The target is an ABC transporter from Bacillaceae.

Target sequence (possibly a single domain): MEVYEEWQDKLDKDEWYFSNSFESITKEMTSEEAFNYIPNVIEILFRLDDDYLVWETLYFLIELYGIADTTQIHPSLESNWSVLTTHIKKFNDSYATPFKELKNHLRIRK

Starting minibinder, 69 residues: SLRRRLRSVAMYILFRTEQIAPGMPVSFEVEREDGRWYVTLDLGGVRVRVPAEELAEFARRYLAALARQ

This is the structural model for those sequences.
Amino acid sequence: MEVYEEWQDKLDKDEWYFSNSFESITKEMTSEEAFNYIPNVIEILFRLDDDYLVWETLYFLIELYGIADTTQIHPSLESNWSVLTTHIKKFNDSYATPFKELKNHLRIRK
Amino acid sequence: SLRRRLRSVAMYILFRTEQIAPGMPVSFEVEREDGRWYVTLDLGGVRVRVPAEELAEFARRYLAALARQ
């Protein structure tokens, strides 16, 4: 995904880079489109190996849920939950805060 | 929202601080006071309160100064 290419240089030049990039993706999304976009973000999360990028992308996922206006667990998220949890645990716990927020929003106990 | 955008920049400052000065204790809080937004940063025990509109310039100056140490 082009958003993550040369992201440190882009962010060094524009402190709003990720906010602007994610807003550009979502600005005309309906609630249904935002919900259906969730699998794409999950796939991205599995490819990321940087603490900061995981943090930003988890907040992007939370933003999609805000647009979708639901507490329904997307089937792709539900089926990948265990593997995703293991993947997120590889990173510094400070960067996993949005994952805890996501768990609370969806009322996931495990 | 402006709170989320400020969190993003603040977290980038913390991430870069860790790269340049590993182990330095860092935290932030996004606050609203009198209709204005602020980011309070704790950078190695030094607290700095930055108005939202000044955060980008602060980040550039702080990180450049940190890298020179």

Every structure and every effect on binding below comes from a prediction model, so treat them as plausible guesses rather than measurements.

## Candidate 1: A56P

What happens when A56P puts a proline into the binder's second helix?

Result: The candidate is predicted to bind about as well as the starting design. Neither can be placed on the target with confidence, so there are no reliable contacts to compare. Proline lacks the backbone NH that helps hold a helix together, but any cost of that does not show here. The starting design remains the parent, the best design so far and the one that receives the next mutation.

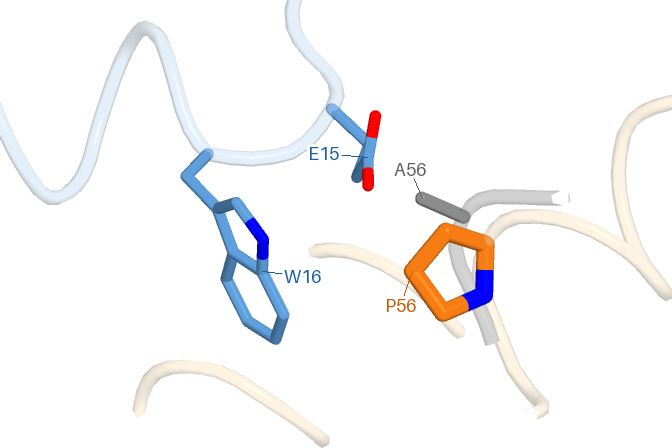
The binder's A56P mutation, with the old side chain in gray, the new one in orange and target residues E15 and W16 in blue. These views use one predicted model apiece and draw its polar contacts as dashes; some don't hold up in repeat predictions, and the text doesn't count them.

## Candidate 2: E18R

Does reversing a charge in the binder's first helix, with E18R, make a difference?

Result: Predicted binding is essentially unchanged. A negative carboxylate gives way to a longer, positive side chain, yet the binder has no well-defined place on the target with either one. The mutation is dropped.

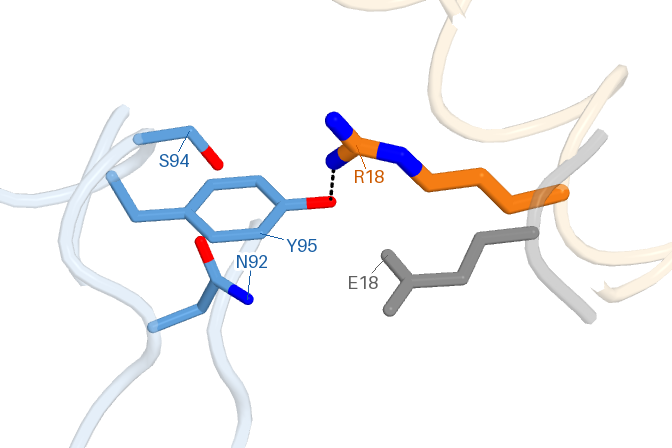
E18R on the binder, shown with target residues N92, S94 and Y95.

## Candidate 3: R5L

How does the binder respond to R5L, which trades a charged residue in the first helix for a hydrophobic one?

Result: It is predicted to bind worse. Leucine sits comfortably in helices but cannot form arginine's salt bridges or side-chain hydrogen bonds. Since the placement is uncertain both before and after, no particular contact explains the decline. R5 stays.

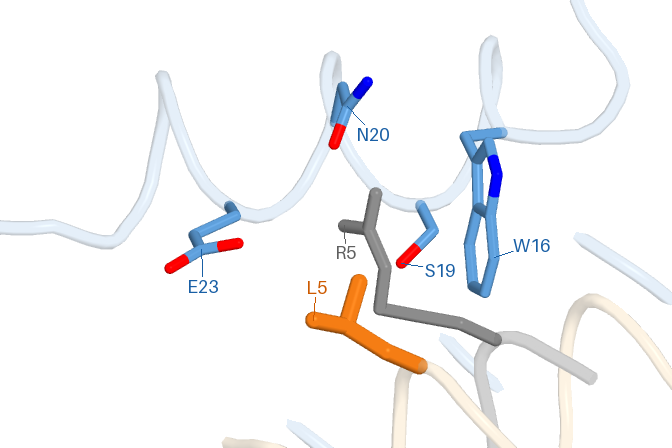
R5L on the binder, with target residues W16, S19, N20 and E23.

## Candidate 4: L6F

What about an aromatic ring one position along, through L6F?

Result: This candidate is predicted to bind worse than the parent. Phenylalanine keeps the position hydrophobic while making it bulkier and flatter. Neither design docks convincingly, which leaves the cause open, and the parent keeps L6.

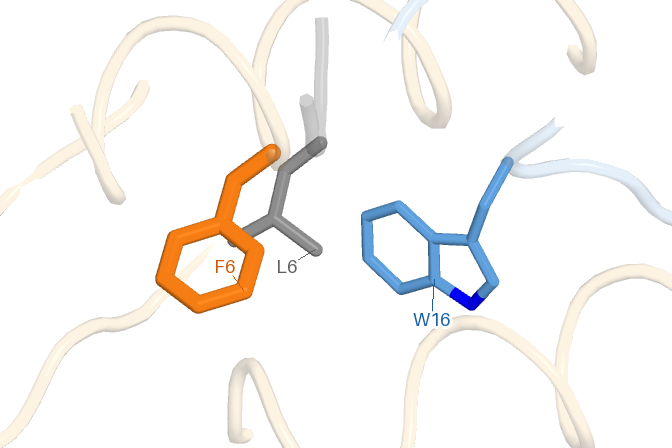
The binder's L6F mutation and the target's W16.

## Candidate 5: L6Y

How does L6Y fare, placing a ring with a hydroxyl group at the same position?

Result: It is predicted to bind much like the parent. Tyrosine is at least as large as phenylalanine, so bulk alone is unlikely to explain the previous outcome. There is still no dependable interface to inspect, and the parent stays as it is.

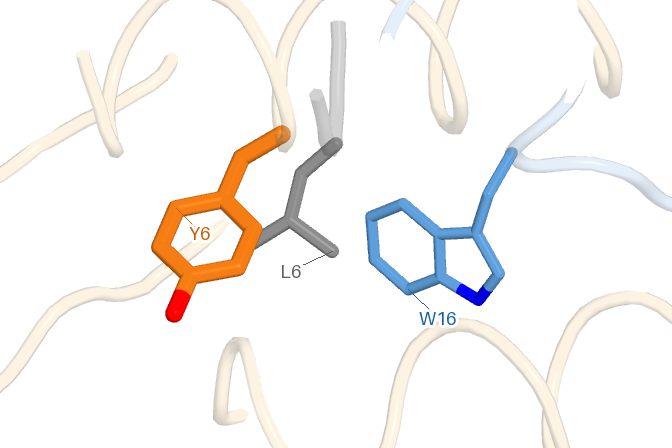
The binder's L6Y mutation, drawn with target residue W16.

## Candidate 6: R7L

What does R7L do, replacing a different arginine in the first helix with leucine?

Result: The candidate is predicted to bind far better. The binder now takes up a well-defined position, with L7 resting against the target's W55 and Y59.

Those aromatic residues lie about one turn apart on a target helix, where they offer a largely nonpolar surface. Leucine can cover such a patch without the cost of pulling a charge out of water, which probably explains its advantage over arginine. The same swap at binder position 5 goes the other way, so location matters as much as chemistry. The R7L design becomes the parent.

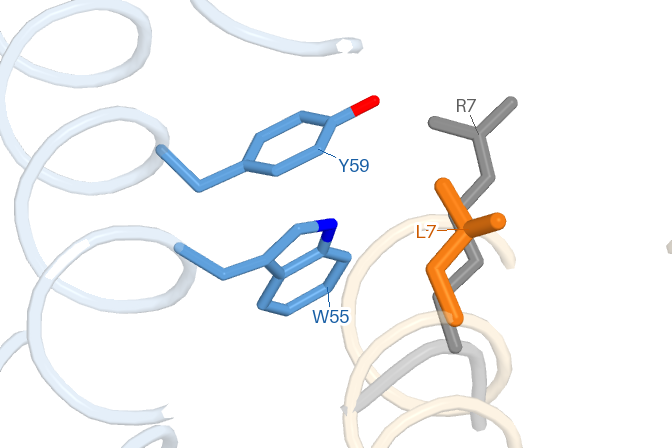
R7L on the binder, with target residues W55 and Y59.

## Candidate 7: E18R with L7 in place

How does the charge reversal E18R play out in this new parent?

Result: This time it is predicted to bind far worse. In the parent, the binder's E18 forms a hydrogen bond with the target's Y95. With arginine there, the binder as a whole loses its clear placement.

Glutamate can accept a hydrogen bond from a tyrosine hydroxyl, a role that arginine's side chain cannot fill. The mutation may have looked neutral in candidate 2 simply because there was no settled interface to disturb. E18 is kept.

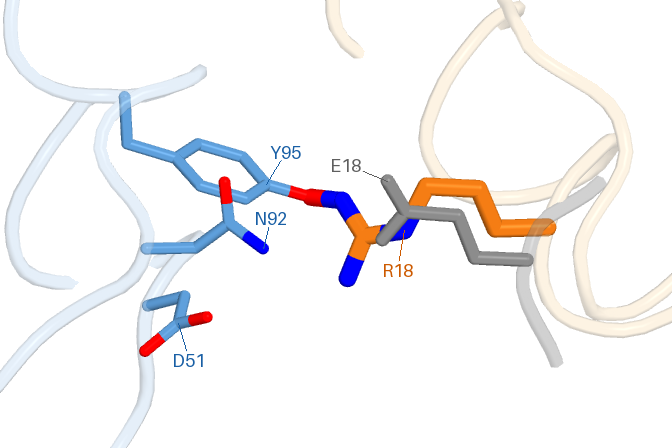
E18R on the binder, alongside the target's D51, N92 and Y95.

## Candidate 8: E18F

What if binder position 18 turns aromatic, with E18F?

Result: Predicted binding is far worse than the parent's. A phenyl ring could in principle stack against the target's Y95, but it has no polar group to replace the glutamate's hydrogen bond, and no trustworthy arrangement of the complex emerges. This suggests that an aromatic neighbor is not reason enough to add a ring. The parent stands.

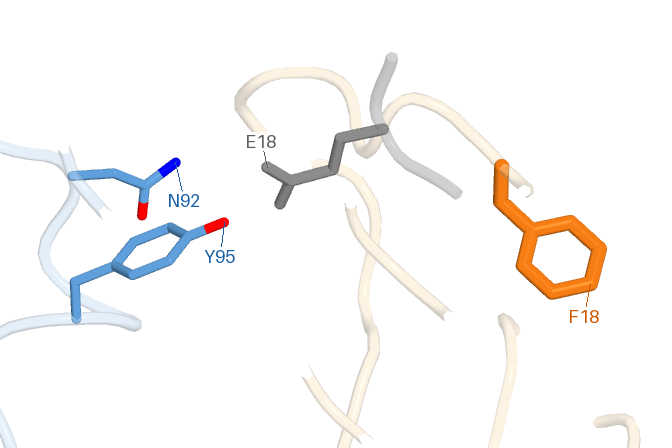
The E18F variant laid onto the parent's pose, with target residues N92 and Y95.

## Candidate 9: S8D

What is the effect of S8D, which adds a negative charge beside the binder's L7?

Result: The candidate is predicted to bind much worse. The parent's S8 tucks against the target's W55 and hydrogen-bonds to its E56. Aspartate instead forms a hydrogen bond with the target's S19, while its charge sits close to the equally negative E56. The binder's R4 also stops packing against the target's E63.

Exchanging a hydrogen bond to E56 for repulsion probably costs more than the new bond returns. S8 stays.

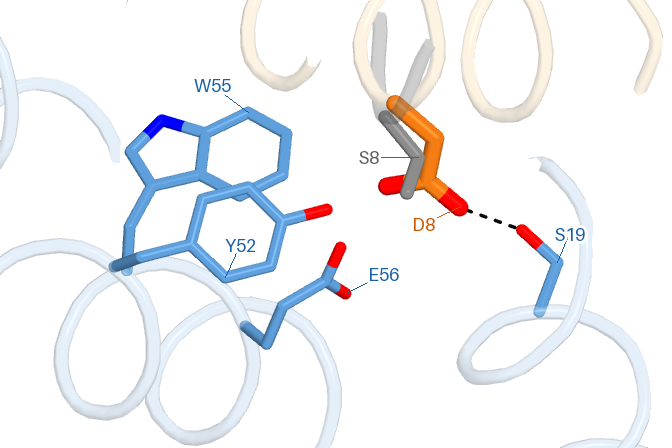
S8D on the binder, with target residues S19, Y52, W55 and E56.

## Candidate 10: S8L

How does a hydrophobic residue do at that position, in S8L?

Result: It too is predicted to bind far worse, and the binder's location becomes uncertain. Leucine might seem a natural partner for the target's W55, but it is larger than serine and its side chain cannot hydrogen-bond to the target's E56. Together, the two mutations suggest that this spot suits a small, neutral hydrogen-bond donor. The parent is unchanged.

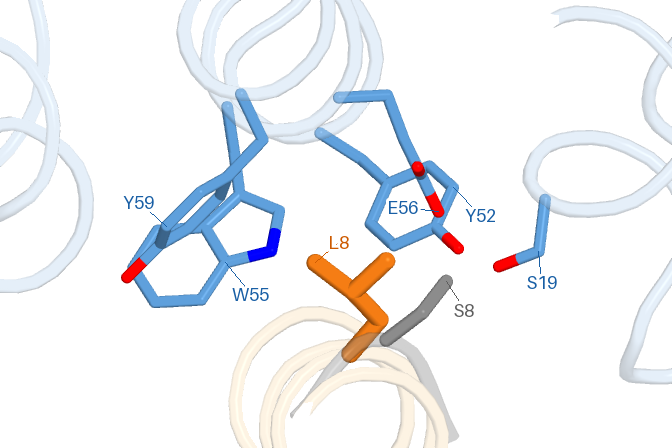
S8L on the binder, shown with the target's S19, Y52, W55, E56 and Y59.

## Candidate 11: E18Y

What comes of E18Y, which gives binder position 18 both a ring and a hydroxyl?

Result: This candidate is predicted to bind far worse. The hydrogen bond to the target's Y95 disappears, and the new tyrosine finds no consistent partner. The binder's L14 loses its contact with Y95 as well. Farther away, the binder's R4 gains a hydrogen bond to the backbone of the target's E56 but no longer packs against E63.

Arginine, phenylalanine and tyrosine all fall short in this parent, so glutamate's size and ability to accept a hydrogen bond appear to matter. E18 remains.

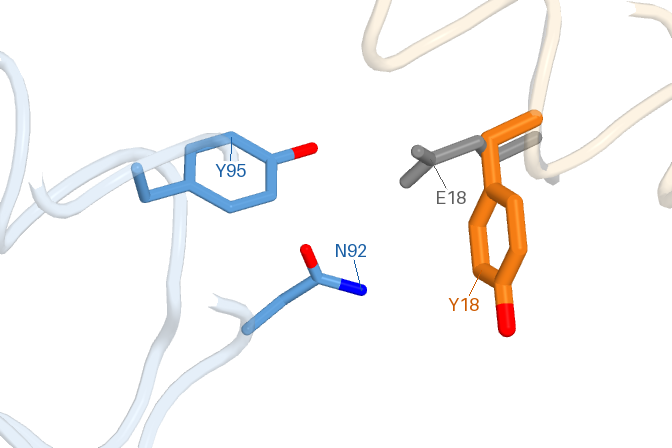
E18Y on the binder, with target residues N92 and Y95.

## Candidate 12: L7D

What happens when L7D makes binder position 7 acidic?

Result: The binder is predicted to bind much worse. Leucine spans the target's W55 and Y59, whereas the shorter aspartate touches only W55. Farther along the helix, the binder's L14 and E18 both lose their contacts with the target's Y95.

Both a positive and a negative residue now compare poorly with leucine, which supports the idea that this aromatic patch prefers a nonpolar partner. L7 is retained.

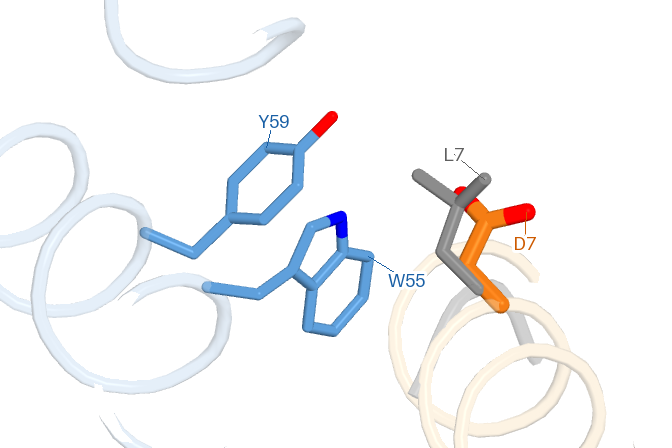
L7D on the binder, alongside target residues W55 and Y59.

## Candidate 13: F15Y

Does adding a single hydroxyl to the binder's first helix, through F15Y, change anything?

Result: The candidate is predicted to bind far better. F15 lies against the target's W7 and Y52. Tyrosine preserves those contacts, adds packing with the target's D50 and Y95, and forms a hydrogen bond to D50. Elsewhere, the binder's S8 picks up a backbone hydrogen bond with the target's Y52.

The likely advantage is that the ring still fits among its aromatic neighbors while the hydroxyl reaches a polar partner at their edge. This design, carrying R7L and F15Y, becomes the parent.

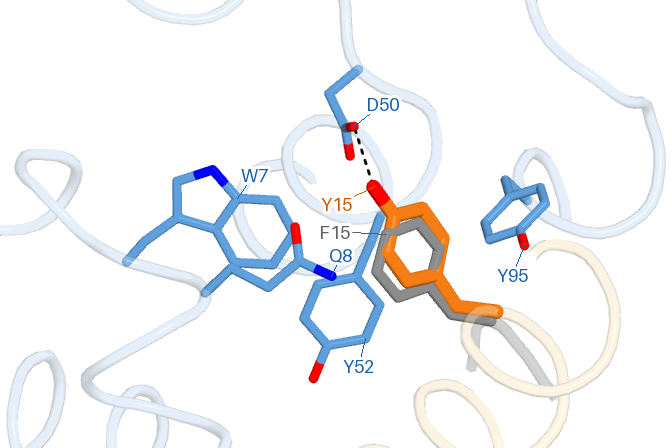
F15Y on the binder, with target residues W7, Q8, D50, Y52 and Y95.

## Candidate 14: R4M

How does R4M fare, keeping a long side chain near the start of the first helix while removing its charge?

Result: It is predicted to bind far worse than the new parent. R4 forms salt bridges with the target's E56 and E63 and lies against Y59 and E63. Methionine keeps that packing and also touches the target's I62, but it cannot form salt bridges.

Other contacts shift too. Among the changes, the binder's R3 gains a salt bridge with the target's E101, while the binder's S8 loses its contacts with the target's Y52 and W55. The gains apparently cannot replace a positive charge held between two glutamates, and R4 stays.

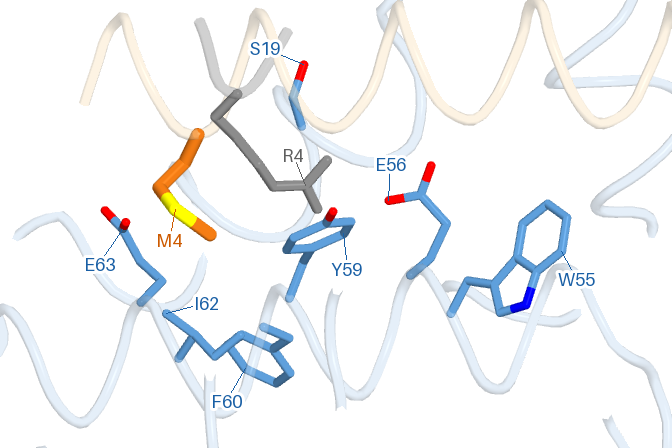
R4M on the binder, with target residues S19, W55, E56, Y59, F60, I62 and E63.

## Candidate 15: R5T

What does R5T do, putting a short polar residue in place of the neighboring arginine?

Result: Much worse binding is predicted. The parent's R5 runs along the target's W16 and S19, hydrogen-bonds to N20 and forms a salt bridge with E23. Threonine still touches W16 and makes a hydrogen bond to S19, but reaches neither N20 nor E23.

New contacts elsewhere, including a hydrogen bond from the binder's R3 to the target's Y59, do not compensate. Lost reach and charge are the probable causes, and threonine's branched side chain is also less suited to a helix. The mutation is discarded.

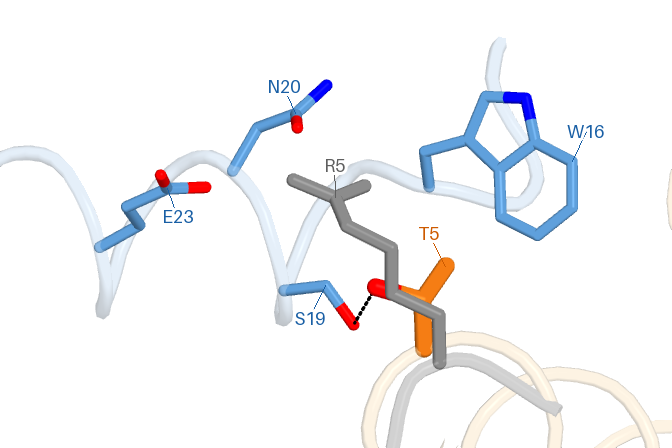
R5T on the binder, shown with the target's W16, S19, N20 and E23.

## Candidate 16: R4L

How does leucine perform at binder position 4, in R4L?

Result: The candidate is predicted to bind far worse. Leucine stays in contact with the target's Y59 and E63, but the salt bridges to E56 and E63 are gone. As with methionine, the binder's R3 pairs with the target's E101, and the binder's S8 loses its contacts with Y52 and W55. The hydrogen bond from the binder's Y12 to the target's D12 is also lost.

Two differently shaped hydrophobic residues give the same outcome, pointing to arginine's charge as the missing ingredient. The parent keeps R4.

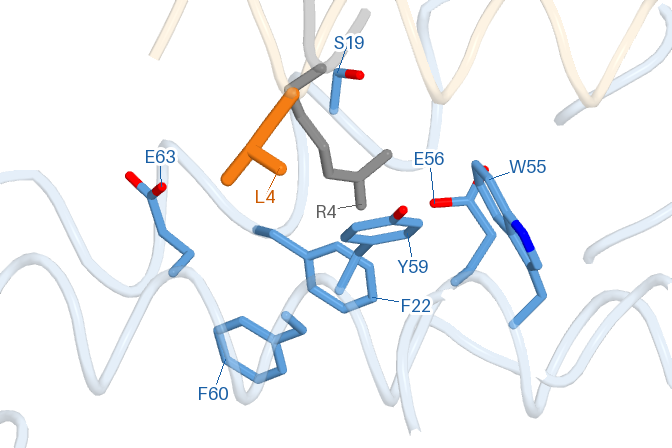
R4L on the binder, with target residues S19, F22, W55, E56, Y59, F60 and E63.

## The final design

The best design overall is candidate 13, which carries R7L and F15Y. It is predicted to bind far better than the starting design, with a confidently modelled interface.

Final sequence: SLRRRLLSVAMYILYRTEQIAPGMPVSFEVEREDGRWYVTLDLGGVRVRVPAEELAEFARRYLAALARQ

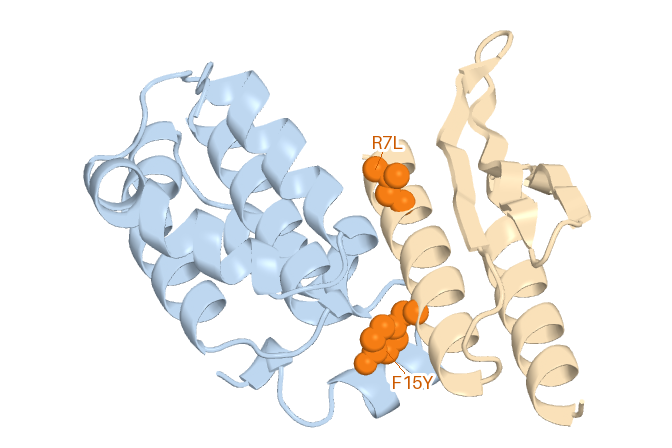
The whole final complex, with the target in pale blue, the binder in pale orange and the side chains introduced by R7L and F15Y as orange spheres.

## What this target wants

The predictions favor a binder whose first helix covers the target's aromatic residues and supplies partners for the acidic ones around them. Binder position 7 does best with a nonpolar leucine, which in the final model rests on the target's W55. Position 15 prefers tyrosine, with its ring among the target's W7, Y52 and Y95 and a hydrogen bond to D50.

The polar positions look just as selective. Long, positive side chains are favored at binder positions 4 and 5, with R4 pairing with the target's E56 and E63, and R5 with its E23. Position 8 suits a small serine that hydrogen-bonds to the target's E56. Position 18 suits a glutamate that hydrogen-bonds to the target's Y95, even with the negative D51 nearby.

The binder's V9, M11, Y12 and L14 add further packing, and A56 and R60 in the second helix meet the target's E15. None of these is varied in a confidently placed design, so their preferences remain open.

The predictions argue against a charge at position 7, an acidic or bulky residue at position 8, neutral replacements for R4 or R5, and arginine or an aromatic ring at position 18. On this target, they favor hydrophobic packing that leaves the surrounding salt bridges and hydrogen bonds intact.